The target was a peptidyl-prolyl cis-trans isomerase.

Target sequence: MDAHPALLNPTAADATAPEDFTVEFDTTVGPMLIDVNRAWSPHGADRFYNLVNIGFFTDIIFYRVIEGFMAQCGLHGDPTITKAWRDAFIPDDPVVEQNIAGRLSFATSGPGRRTTQIFINTADNRRLDTMGFSPFGVVRDIEVAKALHAGYGESTPSGKGPRQGNIHREGNAMLRRDFPELDSIKTARIV

Starting binder sequence: MSKFEEILKEVVELWMSQFSPPEKSLAKELKAAFEERLGDKVNEKIFLKYAKKMIKLSRKGKYKEFDKTLKIAAKALEKDHANQ

Predicted structure:
Amino acid sequence: MDAHPALLNPTAADATAPEDFTVEFDTTVGPMLIDVNRAWSPHGADRFYNLVNIGFFTDIIFYRVIEGFMAQCGLHGDPTITKAWRDAFIPDDPVVEQNIAGRLSFATSGPGRRTTQIFINTADNRRLDTMGFSPFGVVRDIEVAKALHAGYGESTPSGKGPRQGNIHREGNAMLRRDFPELDSIKTARIV
Amino acid sequence: MSKFEEILKEVVELWMSQFSPPEKSLAKELKAAFEERLGDKVNEKIFLKYAKKMIKLSRKGKYKEFDKTLKIAAKALEKDHANQ
């Protein structure tokens, strides 16, 4: 089966999510079940729903995993797809839930700049609640998220992890070559 | 758009997605990425000054001021580099 055409055309991925739904990430550390509540973060939930349905979360590496903080993914392994989504911003959601352990939010560089990158809180990170990080879901079993390989830590040069700009340019080819212990989402589906 | 402006815009757009690092740490990461793309070194004091300002503006959503600062930074870095 060929890749979903919306992977290269984000505006085609415009469905509205159900009020609640569950996603399964089939990860290298086991299945991870995520319960999504649209009311928590309507724009984020819709984006997440669309990304799952179009197969975006296929062979997606957790490239930034910081023990005692969070695990981050959502840059695609194919640089062409990552480039297509770089400017696919969604409007902000109000922060109505706390960034506590198990909850997922979209990463952002500032207001109005969420696209495809997400993180799973592996600790209570309530300082993020005043910075525009609106949780949209929760992992049922946090121990699965805590099992993600954290040995590389923060991005270089602050830690030993991959530089995100190199993921944008080279994707999984670089990540598999230089950071072979990183875990990944093999596939994702709505259950 | 100049080479310096083009590289600076690309580096900032690609690397600014990191949401939690202190401004100084992220500014150093941006400098490293910029120098890698440029293939040469730039003045650290000038780079870090503008990078910290751009990070603050981005985190506050002040994108018009961010864009203005980026253009000023690119010109300052290019002028300094040409004088080496």
């Amino acid at each position: 089966m060929d890749a979903h055409p919306a992977l290269l055309n984000p505006t085609a991925a415009d469905a509205t999510a159900p009020e609640d739904f569950t996603v399964e990430f089939d990860t290298t550390v086991g299945p991870m079940l995520i319960d999504v509540n649209r009311a928590w973060s309507p724009h984020g939930a819709d984006r997440f729903y669309n990304l799952v349905n179009i197969g975006f979360f296929t062979d997606i590496i957790f490239y930034r995993v910081i023990e005692g903080f969070m695990a981050q993914c959502g840059l695609h392994g194919d640089p062409t797809i990552t480039k297509a989504w770089r400017d696919a911003f969604i409007p902000d959601d109000p922060v109505v839930e706390q960034n506590i352990a198990g909850r997922l939010s979209f990463a952002t560089s500032g207001p109005g700049r969420r696209t495809t990158q997400i993180f799973i809180n592996t600790a209570d990170n309530r300082r993020l609640d005043t910075m525009g990080f609106s949780p949209f879901g929760v992992v049922r079993d946090i121990e699965v998220a805590k099992a993600l390989h954290a040995g590389y830590g923060e991005s270089t040069p602050s830690g030993k992890g991959p530089r995100q700009g190199n993921i944008h340019r080279e994707g999984n080819a670089m990540l598999r070559r230089d950071f072979p212990e990183l875990d990944s989402i093999k596939t994702a589906r709505i259950v | 758009m100049s080479k310096f402006e083009e590289i600076l815009k690309e580096v900032v757009e690609l690397w600014m997605s990191q949401f939690s690092p202190p401004e100084k740490s992220l500014a150093k990461e941006l400098k490293a990425a910029f120098e890698e793309r440029l293939g040469d070194k730039v003045n650290e004091k000038i780079f870090l000054k503008y990078a910290k300002k751009m990070i603050k503006l981005s985190r506050k959503g002040k994108y018009k001021e961010f864009d203005k600062t980026l253009k000023i930074a690119a010109k300052a870095l290019e002028k300094d580099h040409a004088n080496q």

All structures and binding outcomes described here were predicted from models of the interface, and none was measured.

## Mutant 1: F19V

F19V was predicted to be highly favorable for binding. In the loop after the binder's first helix, F19 had rested against target M70, A107, F119 and F133. Valine kept M70 and F119, exchanged the others for target F69 and L128, and formed a backbone hydrogen bond to target R64. The backbone of binder S17 also gained hydrogen bonds to target Q72, Q117 and Q164. The smaller hydrophobic side chain probably let the loop settle more closely into this nonpolar pocket. This mutant became the parent.

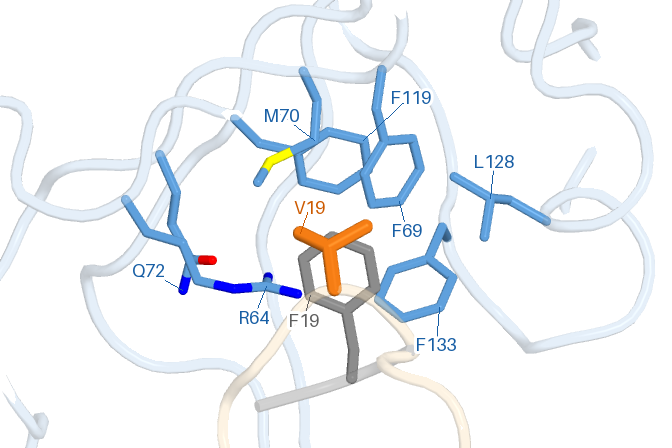
F19V, with the old side chain in gray, the new one in orange and target residues, including F69, M70, F119 and L128, in blue. Dashes in these pictures mark polar contacts in a single prediction; only those that persist from model to model count as bonds in the text.

## Mutant 2: W15Q

When W15Q was engineered into the parent, the target was predicted to find it a tighter partner. In helix 1, the tryptophan had lain against target R163 and G165, whereas glutamine contacted Q164 and hydrogen-bonded to the G165 backbone. Binder Q18 gained hydrogen bonds to target T108 and Q164, although the backbone bonds from binder L14 to target H168 and binder S17 to target Q117 were lost. An amide may suit this stretch of target backbone better than a bulky ring. W15Q was carried forward.

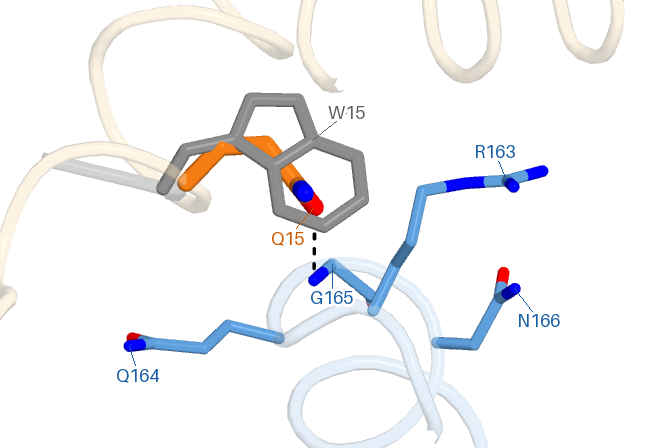
W15Q beside target R163, Q164, G165 and N166.

## Mutant 3: S20G

The modelled affinity of the S20G mutant seemed about the same as the parent's. The loop serine had hydrogen-bonded to target R127 and touched M131 and F133, while glycine only grazed this surface. New contacts elsewhere, including one between binder V19 and target F133, may have offset the loss. The parent was retained.

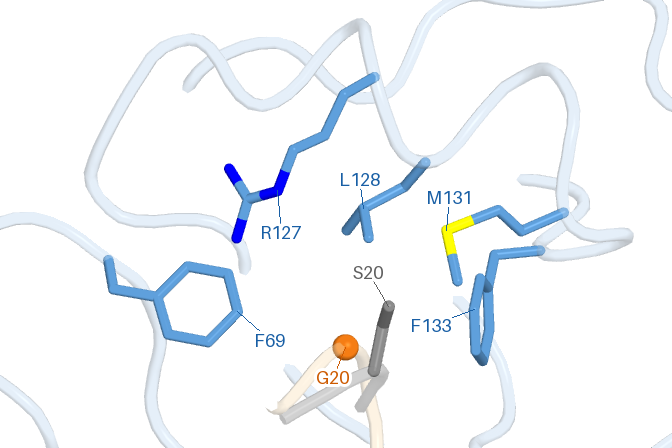
S20G near target R127, M131 and F133.

## Mutant 4: E29Q

With E29Q, the binder was predicted to grip the target about as well as before. E29, in helix 2, had sat near the like charge of target E154 while contacting S155 and R163. Glutamine removed that charge and lay against target S155 and P157. Relieving the apparent repulsion brought no net benefit, perhaps because the glutamate also had a positive neighbor in R163. The mutation was not kept.

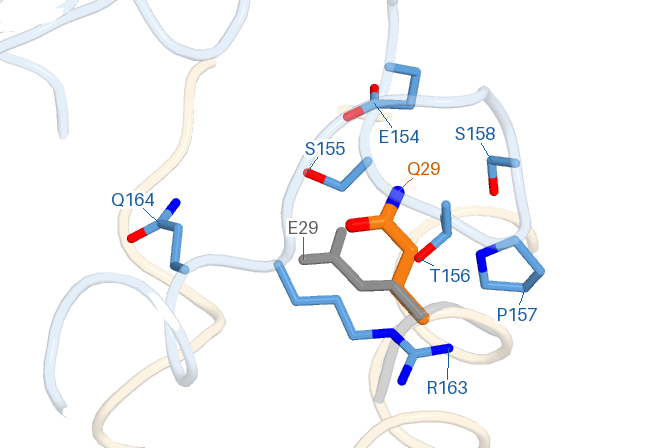
E29Q with target E154, S155, P157 and R163.

## Mutant 5: Q15N and P21E

Together, Q15N and P21E were predicted to be highly unfavorable. In the parent, Q15 bonded to the backbone of target G165, and the loop residue P21 lay at the fringe of target R64 and E154. The mutant could not be placed reliably on the target, so no new contacts were available to explain the result or assign it to either mutation. The pair was set aside.

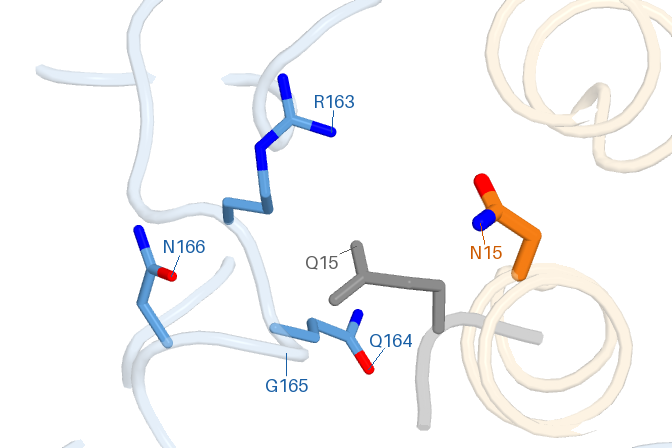
Q15N, with target R163, Q164, G165 and N166 drawn.

## Mutant 6: E10L and R37W

Introducing E10L and R37W made the binder a much looser predicted partner. E10, in helix 1, had formed a salt bridge with target R169, and R37, in helix 2, had lain against the same arginine despite their shared charge. Hydrophobic replacements may have suited this charged site poorly, but the model gave no dependable arrangement of the complex, and the two effects could not be separated. Neither mutation was kept.

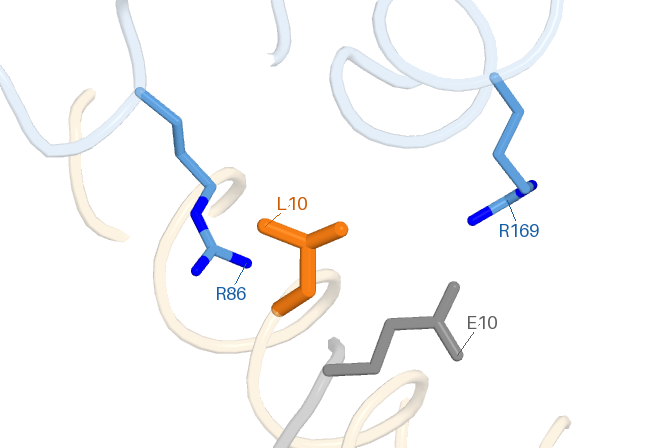
E10L, with target R86 and R169 drawn.

## Mutant 7: E29K

The computed affinity of the E29K mutant appeared lower than the parent's. Lysine turned the like-charge pairing with target E154 into a salt bridge, but it also brought a positive charge close to target R64 and gave up the contact with R163. Taken with E29Q, this suggested that the site carried mixed charges and could not be treated as simply acidic. The parent kept E29.

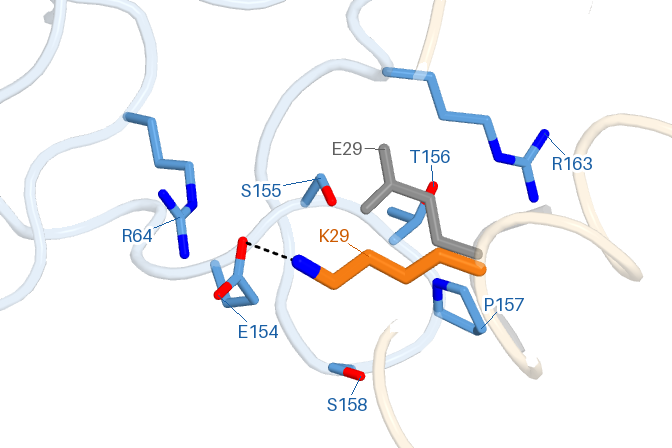
E29K among target R64, E154, P157 and R163.

## Mutant 8: S25T

With S25T, the binder's modelled grip on the target was essentially unchanged. This helix 2 position traded a hydrogen bond to target S158 for packing against E154, and binder L14 regained its backbone bond to target H168. The exchanges apparently balanced, and the serine was retained.

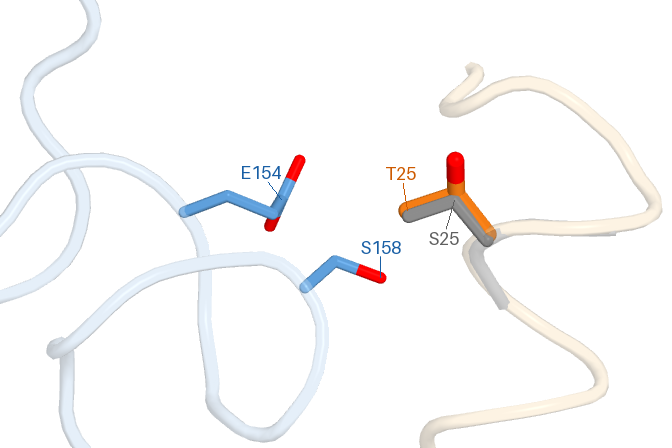
S25T beside target E154 and S158.

## Mutant 9: V19A

V19A had no appreciable effect on predicted binding. Alanine still touched target M70 and F119 but no longer packed against F69 or L128, while its backbone hydrogen-bonded to target R64 and Q72. Better backbone contact may have compensated for the smaller nonpolar surface, implying that seating the loop mattered as much as filling the pocket. V19 stayed in the parent.

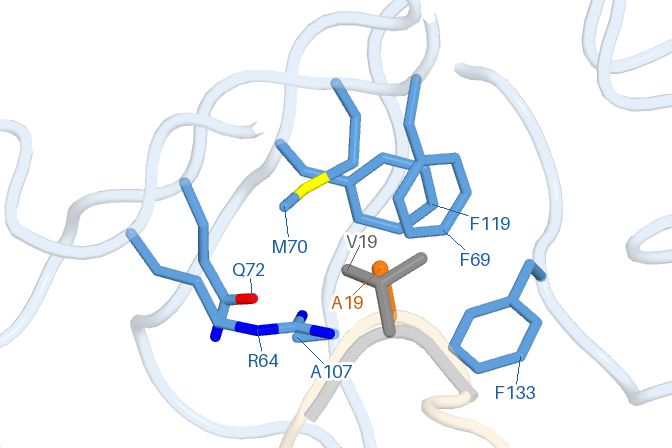
V19A among target R64, M70, Q72 and F119.

## Mutant 10: V19Y and S58Q

Once V19Y and S58Q were built in, the target was expected to find the binder a looser partner. Tyrosine lost valine's pocket contacts and merely brushed target R64, M131 and E154. In helix 3, Q58 touched target S109 without the serine's hydrogen bond to its backbone. The binder shifted, and its S17 lost the backbone bonds to target Q72 and Q164. A poorly fitting ring would agree with the result for F19, although S58Q may also have contributed. Both mutations were dropped.

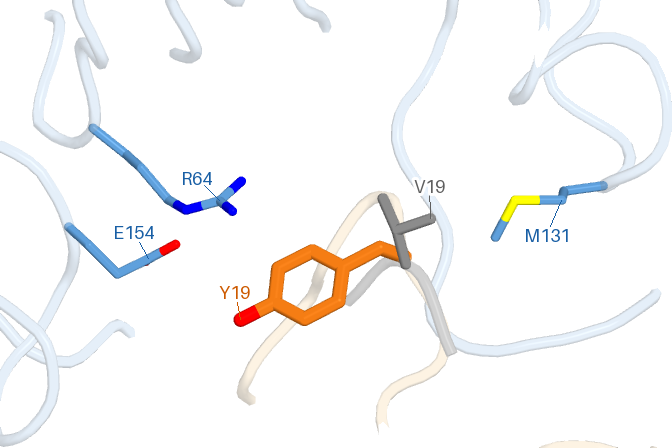
V19Y near target R64, M131 and E154, with the parent superimposed on the new pose.

## Mutant 11: E36D

The E36D mutant seemed to match the parent in predicted affinity. The shorter acid in helix 2 preserved the salt bridge with target R163 but lost the hydrogen bond to N166, suggesting that this bond contributed little. The parent was unchanged.

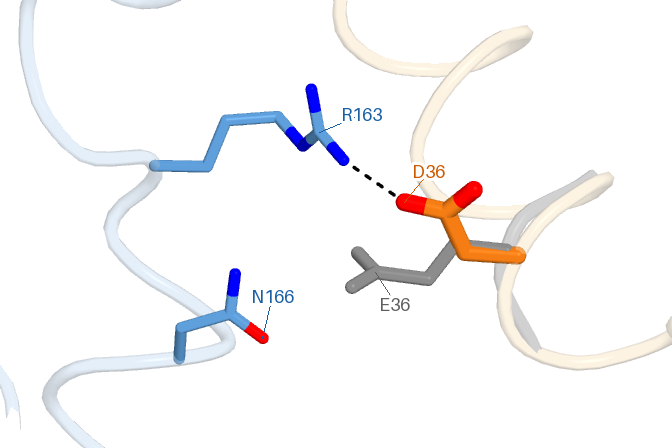
E36D with target R163 and N166.

## Mutant 12: V19D

With V19D, the binder was predicted to grip the target far less well. Aspartate gave up the packing against target F69, M70, F119 and L128 and made only glancing contact with R127. Hydrogen bonds from binder Q15 and S17 to the target were also lost. The cost of burying a charge among nonpolar side chains probably kept the residue out of the pocket and unsettled its neighbors. The mutation was discarded.

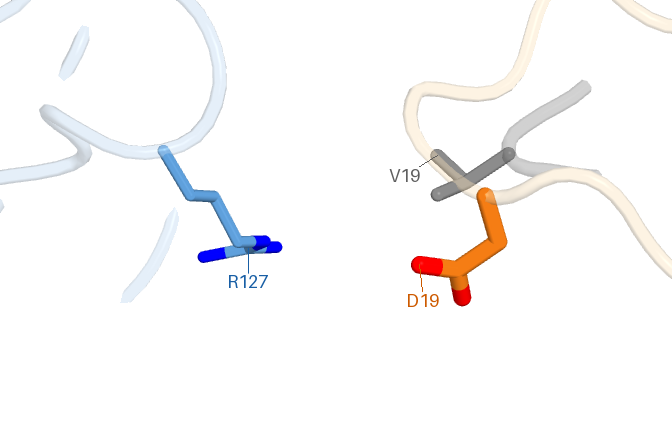
V19D near target R127, with the parent overlaid on the new pose.

## Mutant 13: P21L

P21L was computed to be roughly neutral for binding. Proline had scarcely reached target R64 and E154, whereas leucine packed against E154. Meanwhile, binder Q18 lost its hydrogen bonds to target T108 and Q164, which may have cancelled any gain. The loop kept its proline.

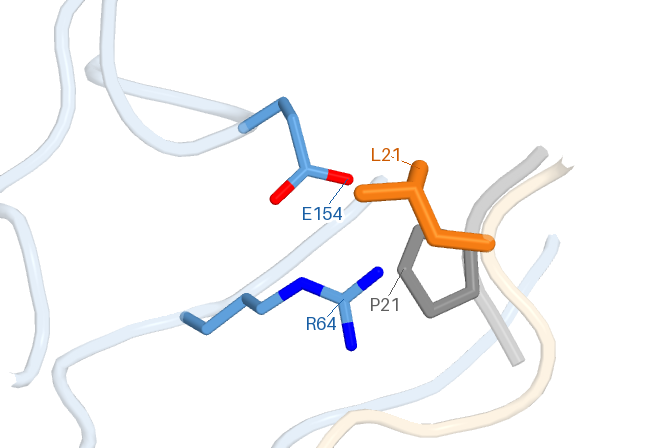
P21L beside target R64 and E154.

## Mutant 14: Q15N and S20G

Engineering in Q15N and S20G gave the target a tighter predicted partner. N15 hydrogen-bonded to the backbones of target Q164 and G165, where glutamine had bonded only to G165. G20 lost the serine's packing but engaged target R127 through its backbone, and binder R59 came to rest against target M131.

Because S20G alone had been neutral, the shorter amide probably supplied the gain, although it may have needed the flexible glycine to do so. The result also cast suspicion on P21E in mutant 5, where an acid was introduced near target E154, but that mutation was never examined alone. The double mutant became the parent.

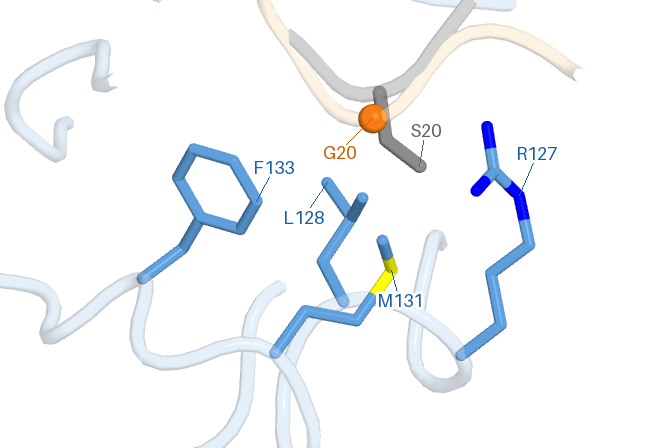
S20G with target R127, L128, M131 and F133.

## Mutant 15: M16R

Compared with the new parent, the M16R mutant appeared to have lower modelled affinity. The loop methionine had only skimmed target T108 and S109, while arginine formed a salt bridge with D87 and contacted F89 and S109. However, binder Q18 lost its backbone pairing with target T108, and binder S25 and R59 lost their respective contacts with target S158 and M131. These losses may have outweighed the additions, although the contacts alone did not settle the matter. M16 was retained.

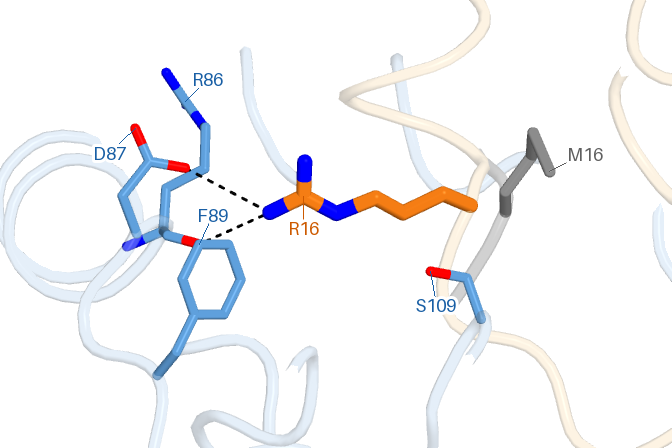
M16R among target R86, D87, F89 and S109.

## Mutant 16: E10R and A32R

With E10R and A32R, the binder's predicted grip was much weaker. E10 had been in marginal contact with target R169, and R10 now lay near the positive charge of target R86. In helix 2, R32 kept alanine's contact with target P157 but also pressed against R163. The hydrogen bonds from binder N15 to target Q164 and binder G20 to target R127 disappeared. Repulsion was plausible at both sites, and neither could be singled out. The pair was not carried forward.

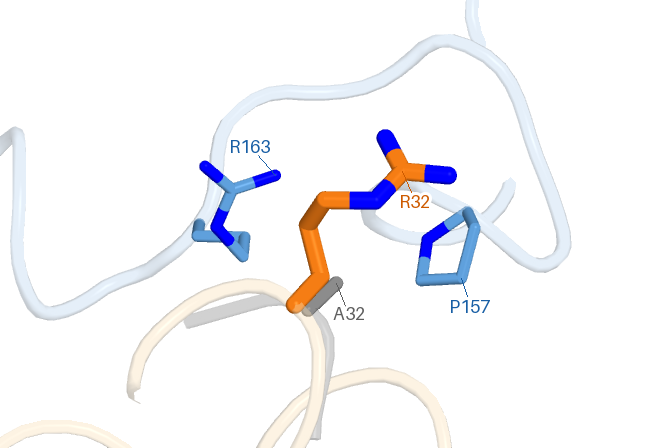
A32R beside target P157 and R163.

## Mutant 17: S17V

S17V made little difference to predicted binding. Valine preserved this loop position's backbone hydrogen bonds to target Q72 and Q164 and added packing against A107, T108 and Q117. Since the added packing brought no clear gain, the position probably acted mainly through its main chain. The parent was retained.

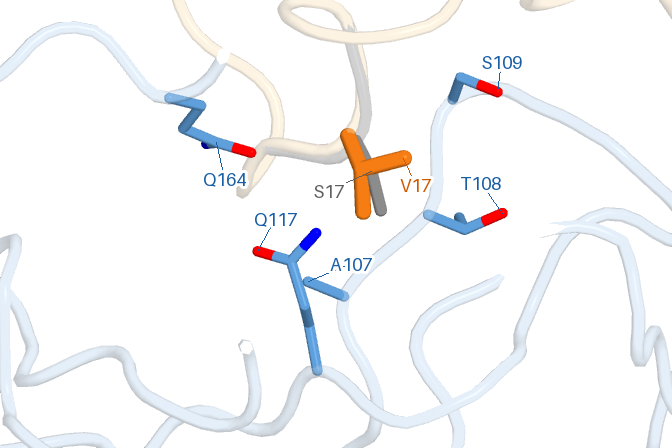
S17V among target A107, T108, Q117 and Q164.

## Requirements of the interface

The best design overall was mutant 14, which carried F19V, W15N (by way of Q15) and S20G and was predicted to bind far better than the starting design.

Final binder sequence: MSKFEEILKEVVELNMSQVGPPEKSLAKELKAAFEERLGDKVNEKIFLKYAKKMIKLSRKGKYKEFDKTLKIAAKALEKDHANQ

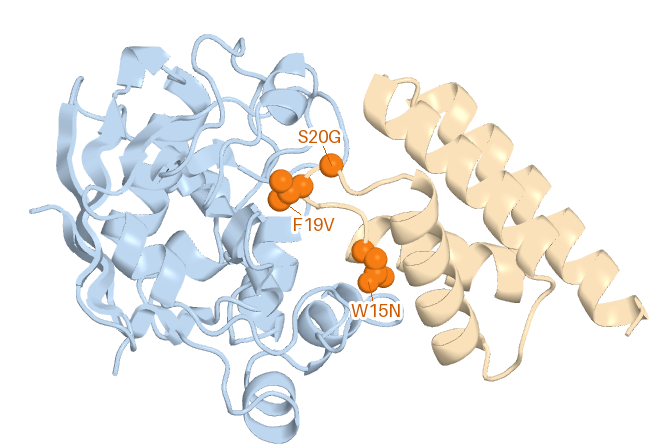
The whole final complex, with the target in pale blue, the binder in pale orange and the side chains that differ from the start as orange spheres.

The predictions favored an interface centered on the end of the binder's first helix and the following loop. Position 19 called for a small nonpolar side chain in the pocket formed by target F69, M70, F119 and L128, with valine and alanine serving about equally. Position 15 favored an amide able to bond to the target backbone around Q164 and G165, and asparagine combined with G20 fared best. Binder S17, Q18 and G20 supplied main-chain hydrogen bonds to target Q72, Q164, T108 and R127.

Around this core, binder L14 packed against target R86 and H168, and an acid of either length at position 36 paired with target R163. Binder S58 and Y63 bonded to the backbone of target S109 and P111, although their individual contributions were not established. The modelled interface tolerated S17V, P21L, S25T and E29Q without benefiting from them.

The predictions disfavored phenylalanine or aspartate at binder position 19, tryptophan at 15, arginine at 16 and lysine at 29. Y19, E21, R32, W37, Q58 and the replacements of E10 occurred only in unfavorable double mutants, so the evidence against each was less direct. Overall, the models favored compact side chains that allowed close backbone contact, whereas new salt bridges did not help when they came with a nearby like charge or the loss of existing hydrogen bonds.